A tyrosine on a β-strand of the target, a YabP/YqfC family sporulation protein from unclassified Oscillospiraceae, lay at the centre of the modelled binding site, ringed by loops from both chains of an antibody Fv.

Target sequence: MKHKISDSLRLPSDLTRGDMLVSVTGRHEIFVENYKGIIEYTDCRIMLSGKSGSVLLLGKGLSVVYYTGDEMKVEGTLDNICFLE

Starting Fv: VH: QVQLVQSGAEVKKPGSSVKVSCKASGGTFSNYGVSWVRQAPGQGLEWMGGIITIFGIPNYAQKFQGRVTITADESTSTAYMELSSLRSEDTAVYYCARTLDLYHINVFDVWGKGTTVTVSS VL: QSVLTQPPSVSAAPGQKVTISCSGSSSYDGDNGVSWYQQLPGTAPKLLIYDDDERPSGIPDRFSGSKSGTSATLGITGLQTGDEADYYCGTQGDDPNDILVFGGGTKLTVL

This is the structural model for those sequences.
């Protein structure tokens, strides 16, 4: 397998440190980086905690299909992304 | 309060597989992760992989990709770990452990007593 | 592979203080909390510290944790003979699939 794009593009650590990164492809694939924990998980609501806040994914048919210690891939149809405290 | 009850000791031949179970008694795996950690005689702890039950999918340590299978049955509150293609160096005590919560998926506060697996010809 | 280096052994007299180091943790991430586990002879590991310095309920305050730079430290004061055990640090590994990697362990002897 090739390296992840974030590993290849090595951003300065100060710019990416602690912040969750959310990448969306065609509203059907959502990559989340730097999550710390899972607050809520349903097929229409996935809420993740990070170091300084939370991210809520709202949609339909949402499920985690891959995860590591700080990254996950969600598939389904994404309707909204909410950034919360 | 919650106890993780593991299946009994196993003696296996090289090339075979072993499946170890871990049942939550007095509690549940719902909203938790379950992981497997092994310890060869006189050696340190080695994380093998785990499963976050609400995702229904496992994650495996890179070293064990392709040899380990971790599953959970929420109806019986039981997790399983199967290690294939056994070798003598797989002789170890295999622990299951439950995460502290889903905010700390790599922190384990409840542990089973361990299952000794011996691989010998 | 281990990304965490611990001294293989430490010793101190009863009543004294000891520290156990764990080097190589990813300090610049800030998000990779370090945990500590005690393993008494013949028993399963027991969580002592998580998130660098948090004690779970039931762990006495003579156990403490800290992290500075790339190094984490477990402190134990008022040493008792019952503290003789192996101590392991743990954190996220370098490979993304290695959600947890343990240090090599430190054997504490109370003399």

All structures and outcomes described here were computed predictions, untested by experiment. Binder residues are marked VH or VL and numbered sequentially along each chain; unmarked residues belong to the target.

That tyrosine, Tyr67, initially met VH Ile52, VH Phe55, VH Ile57 and VH Asn59 of CDR-H2. In CDR-H3, VH Leu102 made a main-chain hydrogen bond with Ile38, while CDR-L3 covered Tyr67 through Gly69.

## Variant 1

The combination of VH Pro58→Val/Tyr103→Ser and VL Gly33→Glu scored below the starting design. These positions, in CDR-H2, CDR-H3 and CDR-L1, at most grazed the target before or after mutation. Elsewhere, Tyr67 lost its hydrogen bond to the VH Ile52 backbone but gained contacts with VH Asn59 and VH Ile105. No single mutation could be blamed.

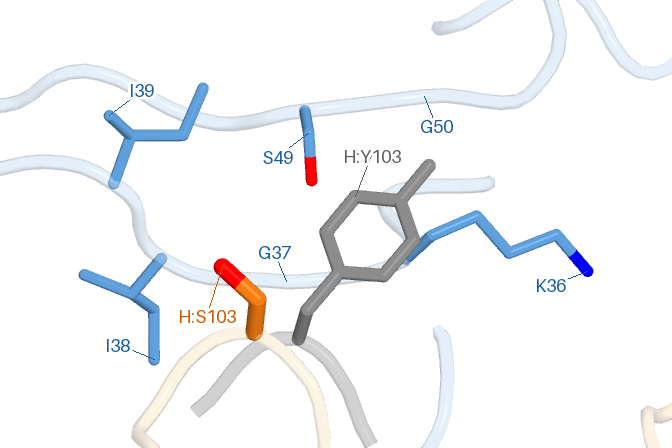
VH Tyr103→Ser is shown near Lys36 through Ile39, with the old side chain gray, the new one orange and target residues blue. Here and below, any dashes link polar atoms that lie close in one sampled model; the text goes by what most predictions agree on, which may be fewer bonds.

## Variant 2

With VH Phe55→Met/Pro58→Phe and VL Pro96→Thr, predicted affinity fell. VH Phe55 had nestled among Ile38, Tyr41, Val64, Tyr67 and Met72, and its replacement no longer reached Met72. The CDR-H2 backbone also lost hydrogen bonds to Tyr67, and VL residue 96 left Thr68. Flexible methionine may have filled this hydrophobic pocket less well than a ring, although the other mutations confounded the comparison.

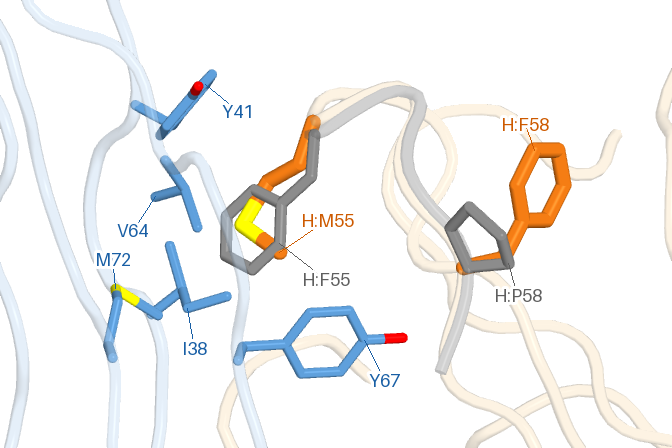
VH Phe55→Met/Pro58→Phe is shown with Ile38, Tyr41, Val64, Tyr67 and Met72.

## Variant 3

VH Ile57→Val raised predicted affinity and gave the best design so far. Isoleucine had rested against Val64, Val65 and Tyr67, its backbone hydrogen-bonded to the tyrosine. Valine, also β-branched but a carbon smaller, retained only the packing against Val65 and Tyr67. Lost contacts do not explain a gain, but the smaller side chain may have fitted this strand more comfortably.

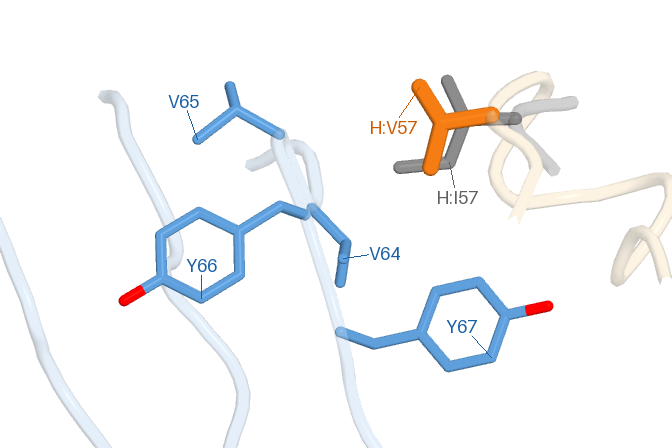
VH Ile57→Val lies beside Val64 through Tyr67.

## Variant 4

VH Phe55→Tyr scored far below the best design so far. The complex could not be modelled reliably, so the new contacts were unknown. Tyrosine adds only a hydroxyl, but burying that polar group in the hydrophobic pocket could cost its hydrogen bonds to water without supplying replacements.

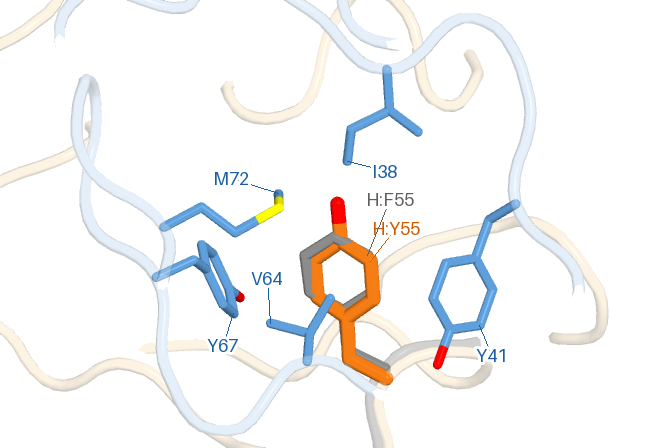
The site of VH Phe55→Tyr is shown with Ile38, Tyr41, Val64, Tyr67 and Met72.

## Variant 5

After VH Gly50→Gln, predicted affinity rose, and the mutation was kept. This CDR-H2 glycine had only brushed Tyr67, whereas glutamine reached far enough to hydrogen-bond with it. VH Ile105 also shifted its packing from Tyr35 to Tyr67. A tyrosine offers both a polar tip and a nonpolar ring, and engaging it more fully probably accounted for the gain.

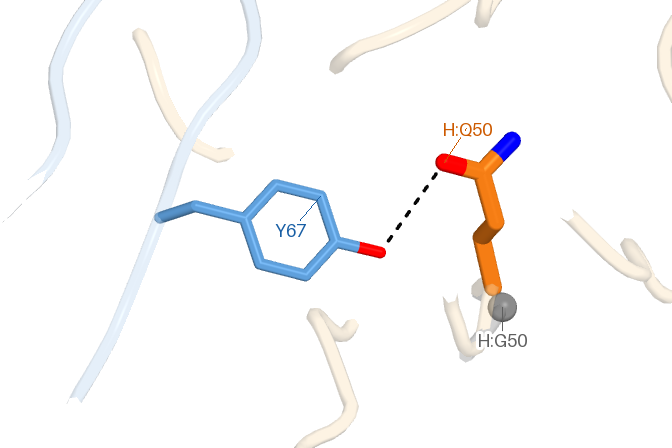
VH Gly50→Gln is shown beside Tyr67.

## Variant 6

VL Asp29→Glu left predicted affinity essentially unchanged and was not retained. Neither acid made a persistent target contact from this CDR-L1 position in these models, so lengthening the side chain while preserving its charge apparently mattered little.

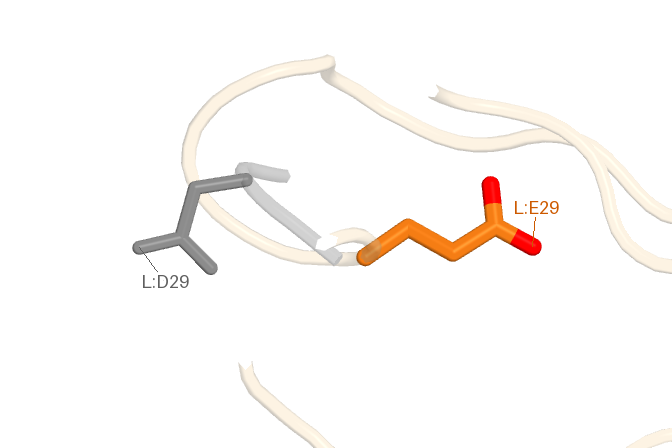
VL Asp29→Glu is shown with the earlier binder superimposed on the new pose.

## Variant 7

VH Phe55→Tyr, now in the presence of VH Gln50, made predicted affinity fall steeply. This time a pose was obtained, and tyrosine touched the same pocket residues as phenylalanine. The contacts therefore did not explain the loss, although the absence of a hydrogen bond from the hydroxyl to the target was consistent with a burial penalty.

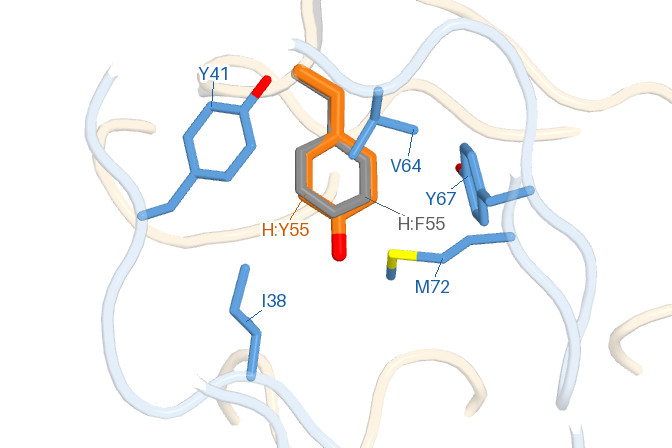
VH Phe55→Tyr sits among Ile38, Tyr41, Val64, Tyr67 and Met72.

## Variant 8

VH Tyr103→Leu scored above the best design so far and was carried forward. The CDR-H3 tyrosine had by now settled against Ile39. Leucine preserved that contact, and VH Ile105 regained Tyr35. A compact aliphatic side chain may have suited Ile39 better than a bulky phenol, while offering nonpolar surface that the serine of variant 1 lacked.

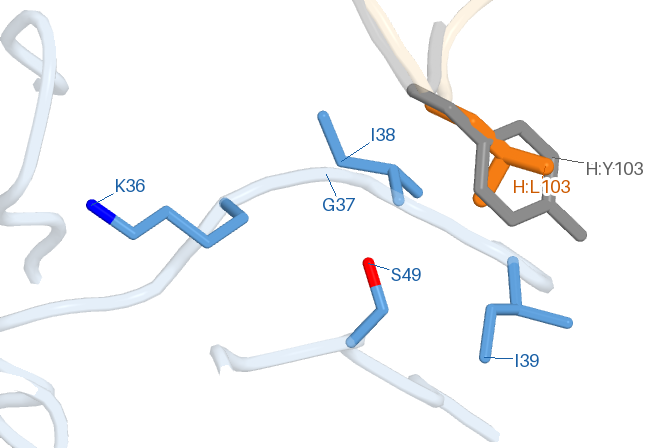
VH Tyr103→Leu is shown with Lys36 through Ile39 and Ser49.

## Variant 9

With VH Leu102→Arg, predicted affinity fell sharply. The main-chain hydrogen bond to Ile38 survived, and arginine added another to the backbone of Ile39. Placing a charge beside these isoleucines probably cost more in lost hydration than the new bond repaid. An extra hydrogen bond need not improve an interface.

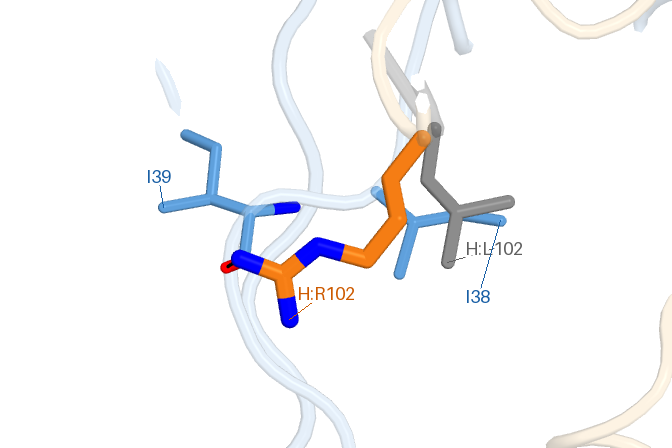
VH Leu102→Arg lies next to Ile38 and Ile39.

## Variant 10

VH Thr99→Ser scored about level with the best design so far and was set aside. Neither residue engaged the target steadily from this CDR-H3 position. Nearby, VH Leu103 picked up Gly37 while VH Ile105 released Tyr35, changes that may have been minor or offsetting.

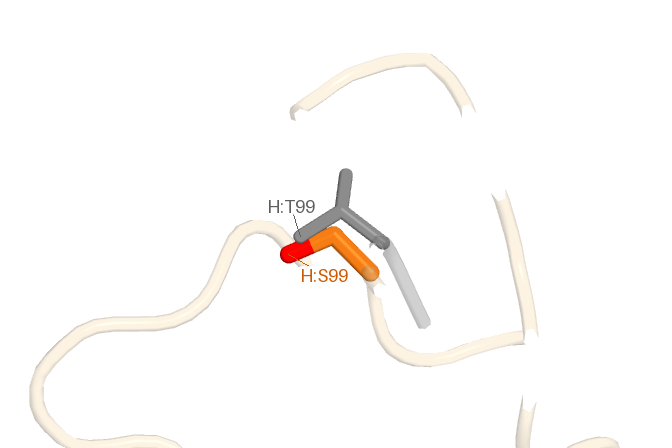
VH Thr99→Ser is shown with no target residue close enough to draw.

## Variant 11

Combining VH Thr99→Ser with VL Asp29→Glu/Gly30→Ala made no appreciable difference to predicted affinity, and the set was dropped. In the best design so far, VL Asp29 had acquired a salt bridge to Arg17, which glutamate did not maintain. VL Asp31 also lost its packing against Lys51, while the other mutated positions remained out of steady contact. These CDR-L1 interactions seemed to contribute little, perhaps because water competed for the charged groups.

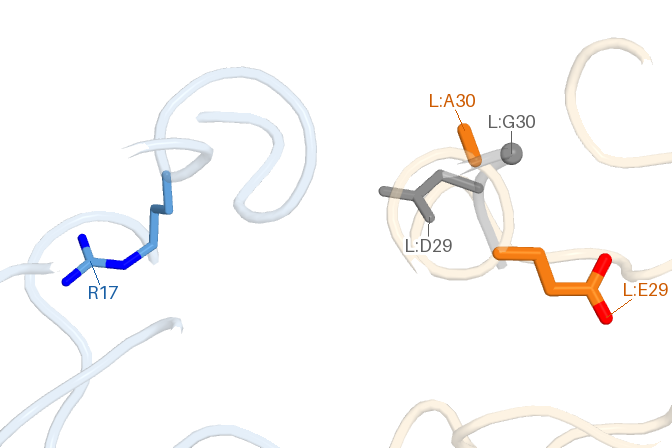
VL Asp29→Glu/Gly30→Ala is shown with Arg17.

## Variant 12

Predicted affinity held roughly steady with VL Pro96→Thr alone, so proline stayed. It had lain against Thr68 and formed a main-chain hydrogen bond with Gly69, and threonine did neither. New contacts may have compensated, including VL Asn97 against Lys2 and a hydrogen bond from the VL Asp31 backbone to Lys36.

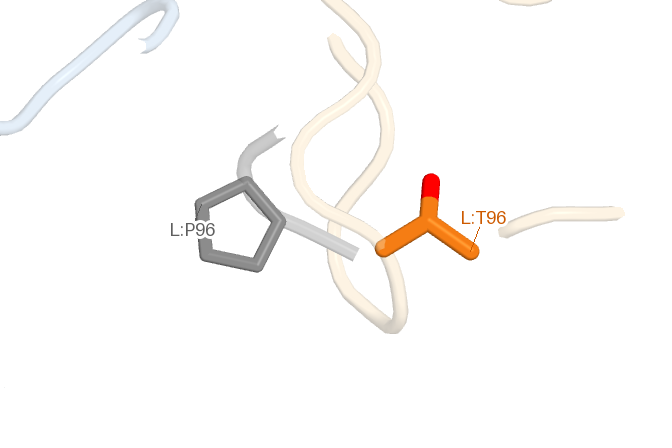
VL Pro96→Thr is shown with the earlier binder overlaid on the new pose.

## Variant 13

VH Phe55→Arg scored far below the best design so far. Arginine abandoned the pocket contacts, instead lying against Ser63 and hydrogen-bonding to the Leu62 backbone. Neighbouring VH Ile54 lost Tyr41 as well. The charged group presumably favored more polar surroundings, leaving the hydrophobic surface poorly covered.

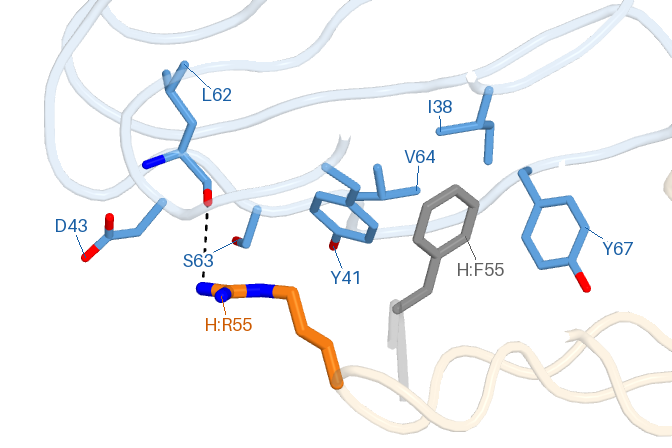
VH Phe55→Arg is shown with Ile38, Tyr41, Leu62 through Val64, and Tyr67.

## Variant 14

When VH Thr53→Pro was combined with VL Gly30→Ala/Pro96→Thr, predicted affinity rose, and all three mutations were kept. None of the new residues touched the target consistently, and the contacts of VL Pro96 again disappeared. However, VL Asn97 took over packing against Thr68, VL Gln92 hydrogen-bonded to Asp70, and VH Leu103 reached Gly37.

Proline restricts the backbone and might have steadied CDR-H2. Both VL mutations had appeared in neutral variants, but VH Thr53→Pro was never tried alone, so the gain could be assigned only to the combination.

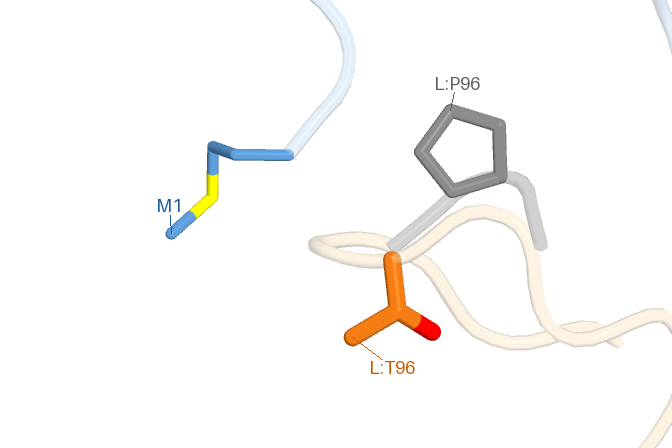
VL Pro96→Thr is shown near Met1, with the earlier binder superimposed on the new pose.

## Variant 15

The reversion VH Val57→Ile lowered predicted affinity, and valine was retained. Isoleucine added Val64 and Tyr66 to its contacts, but VH Gln50 lost its hydrogen bond to Tyr67, and VL Asp94 came close to the similarly charged Asp70. Together with variant 3, this suggested that extra bulk here disturbed the surrounding fit.

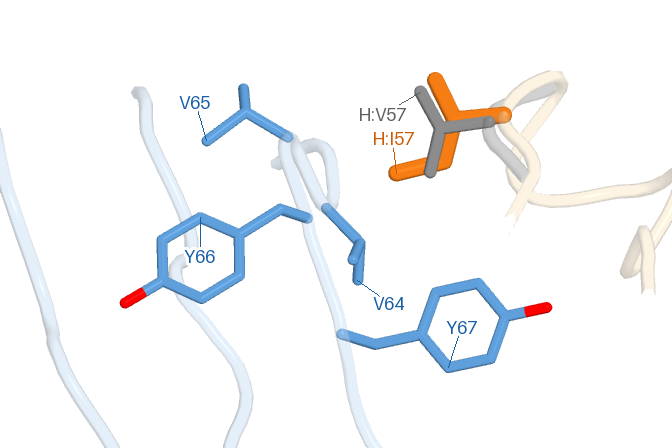
VH Val57→Ile lies alongside Val64 through Tyr67.

## What the predictions favored

Variant 14 was the best overall, scoring far above the starting design with a confidently predicted interface. It carried VH Gly50→Gln/Thr53→Pro/Ile57→Val/Tyr103→Leu and VL Gly30→Ala/Pro96→Thr.

Final Fv: VH: QVQLVQSGAEVKKPGSSVKVSCKASGGTFSNYGVSWVRQAPGQGLEWMGQIIPIFGVPNYAQKFQGRVTITADESTSTAYMELSSLRSEDTAVYYCARTLDLLHINVFDVWGKGTTVTVSS VL: QSVLTQPPSVSAAPGQKVTISCSGSSSYDADNGVSWYQQLPGTAPKLLIYDDDERPSGIPDRFSGSKSGTSATLGITGLQTGDEADYYCGTQGDDTNDILVFGGGTKLTVL

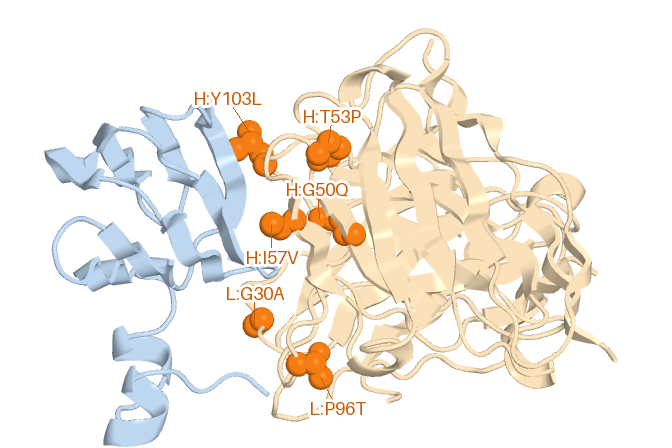
The final complex is shown with the target pale blue, the binder pale orange and the mutated side chains as orange spheres.

The predictions favored a binder that filled the target's hydrophobic pocket with phenylalanine at VH 55 and surrounded Tyr67 with nonpolar packing and hydrogen bonds from the amides of VH Gln50 and VH Asn59. They preferred a small branched valine at VH 57, and leucines at VH 102 and VH 103 along Gly37 through Ile39, with the main-chain bond to Ile38 intact. The VL contacts appeared more tolerant of change. The choices to avoid were a hydroxyl or positive charge at VH 55, arginine at VH 102 and extra bulk at VH 57, even where these preserved or added contacts.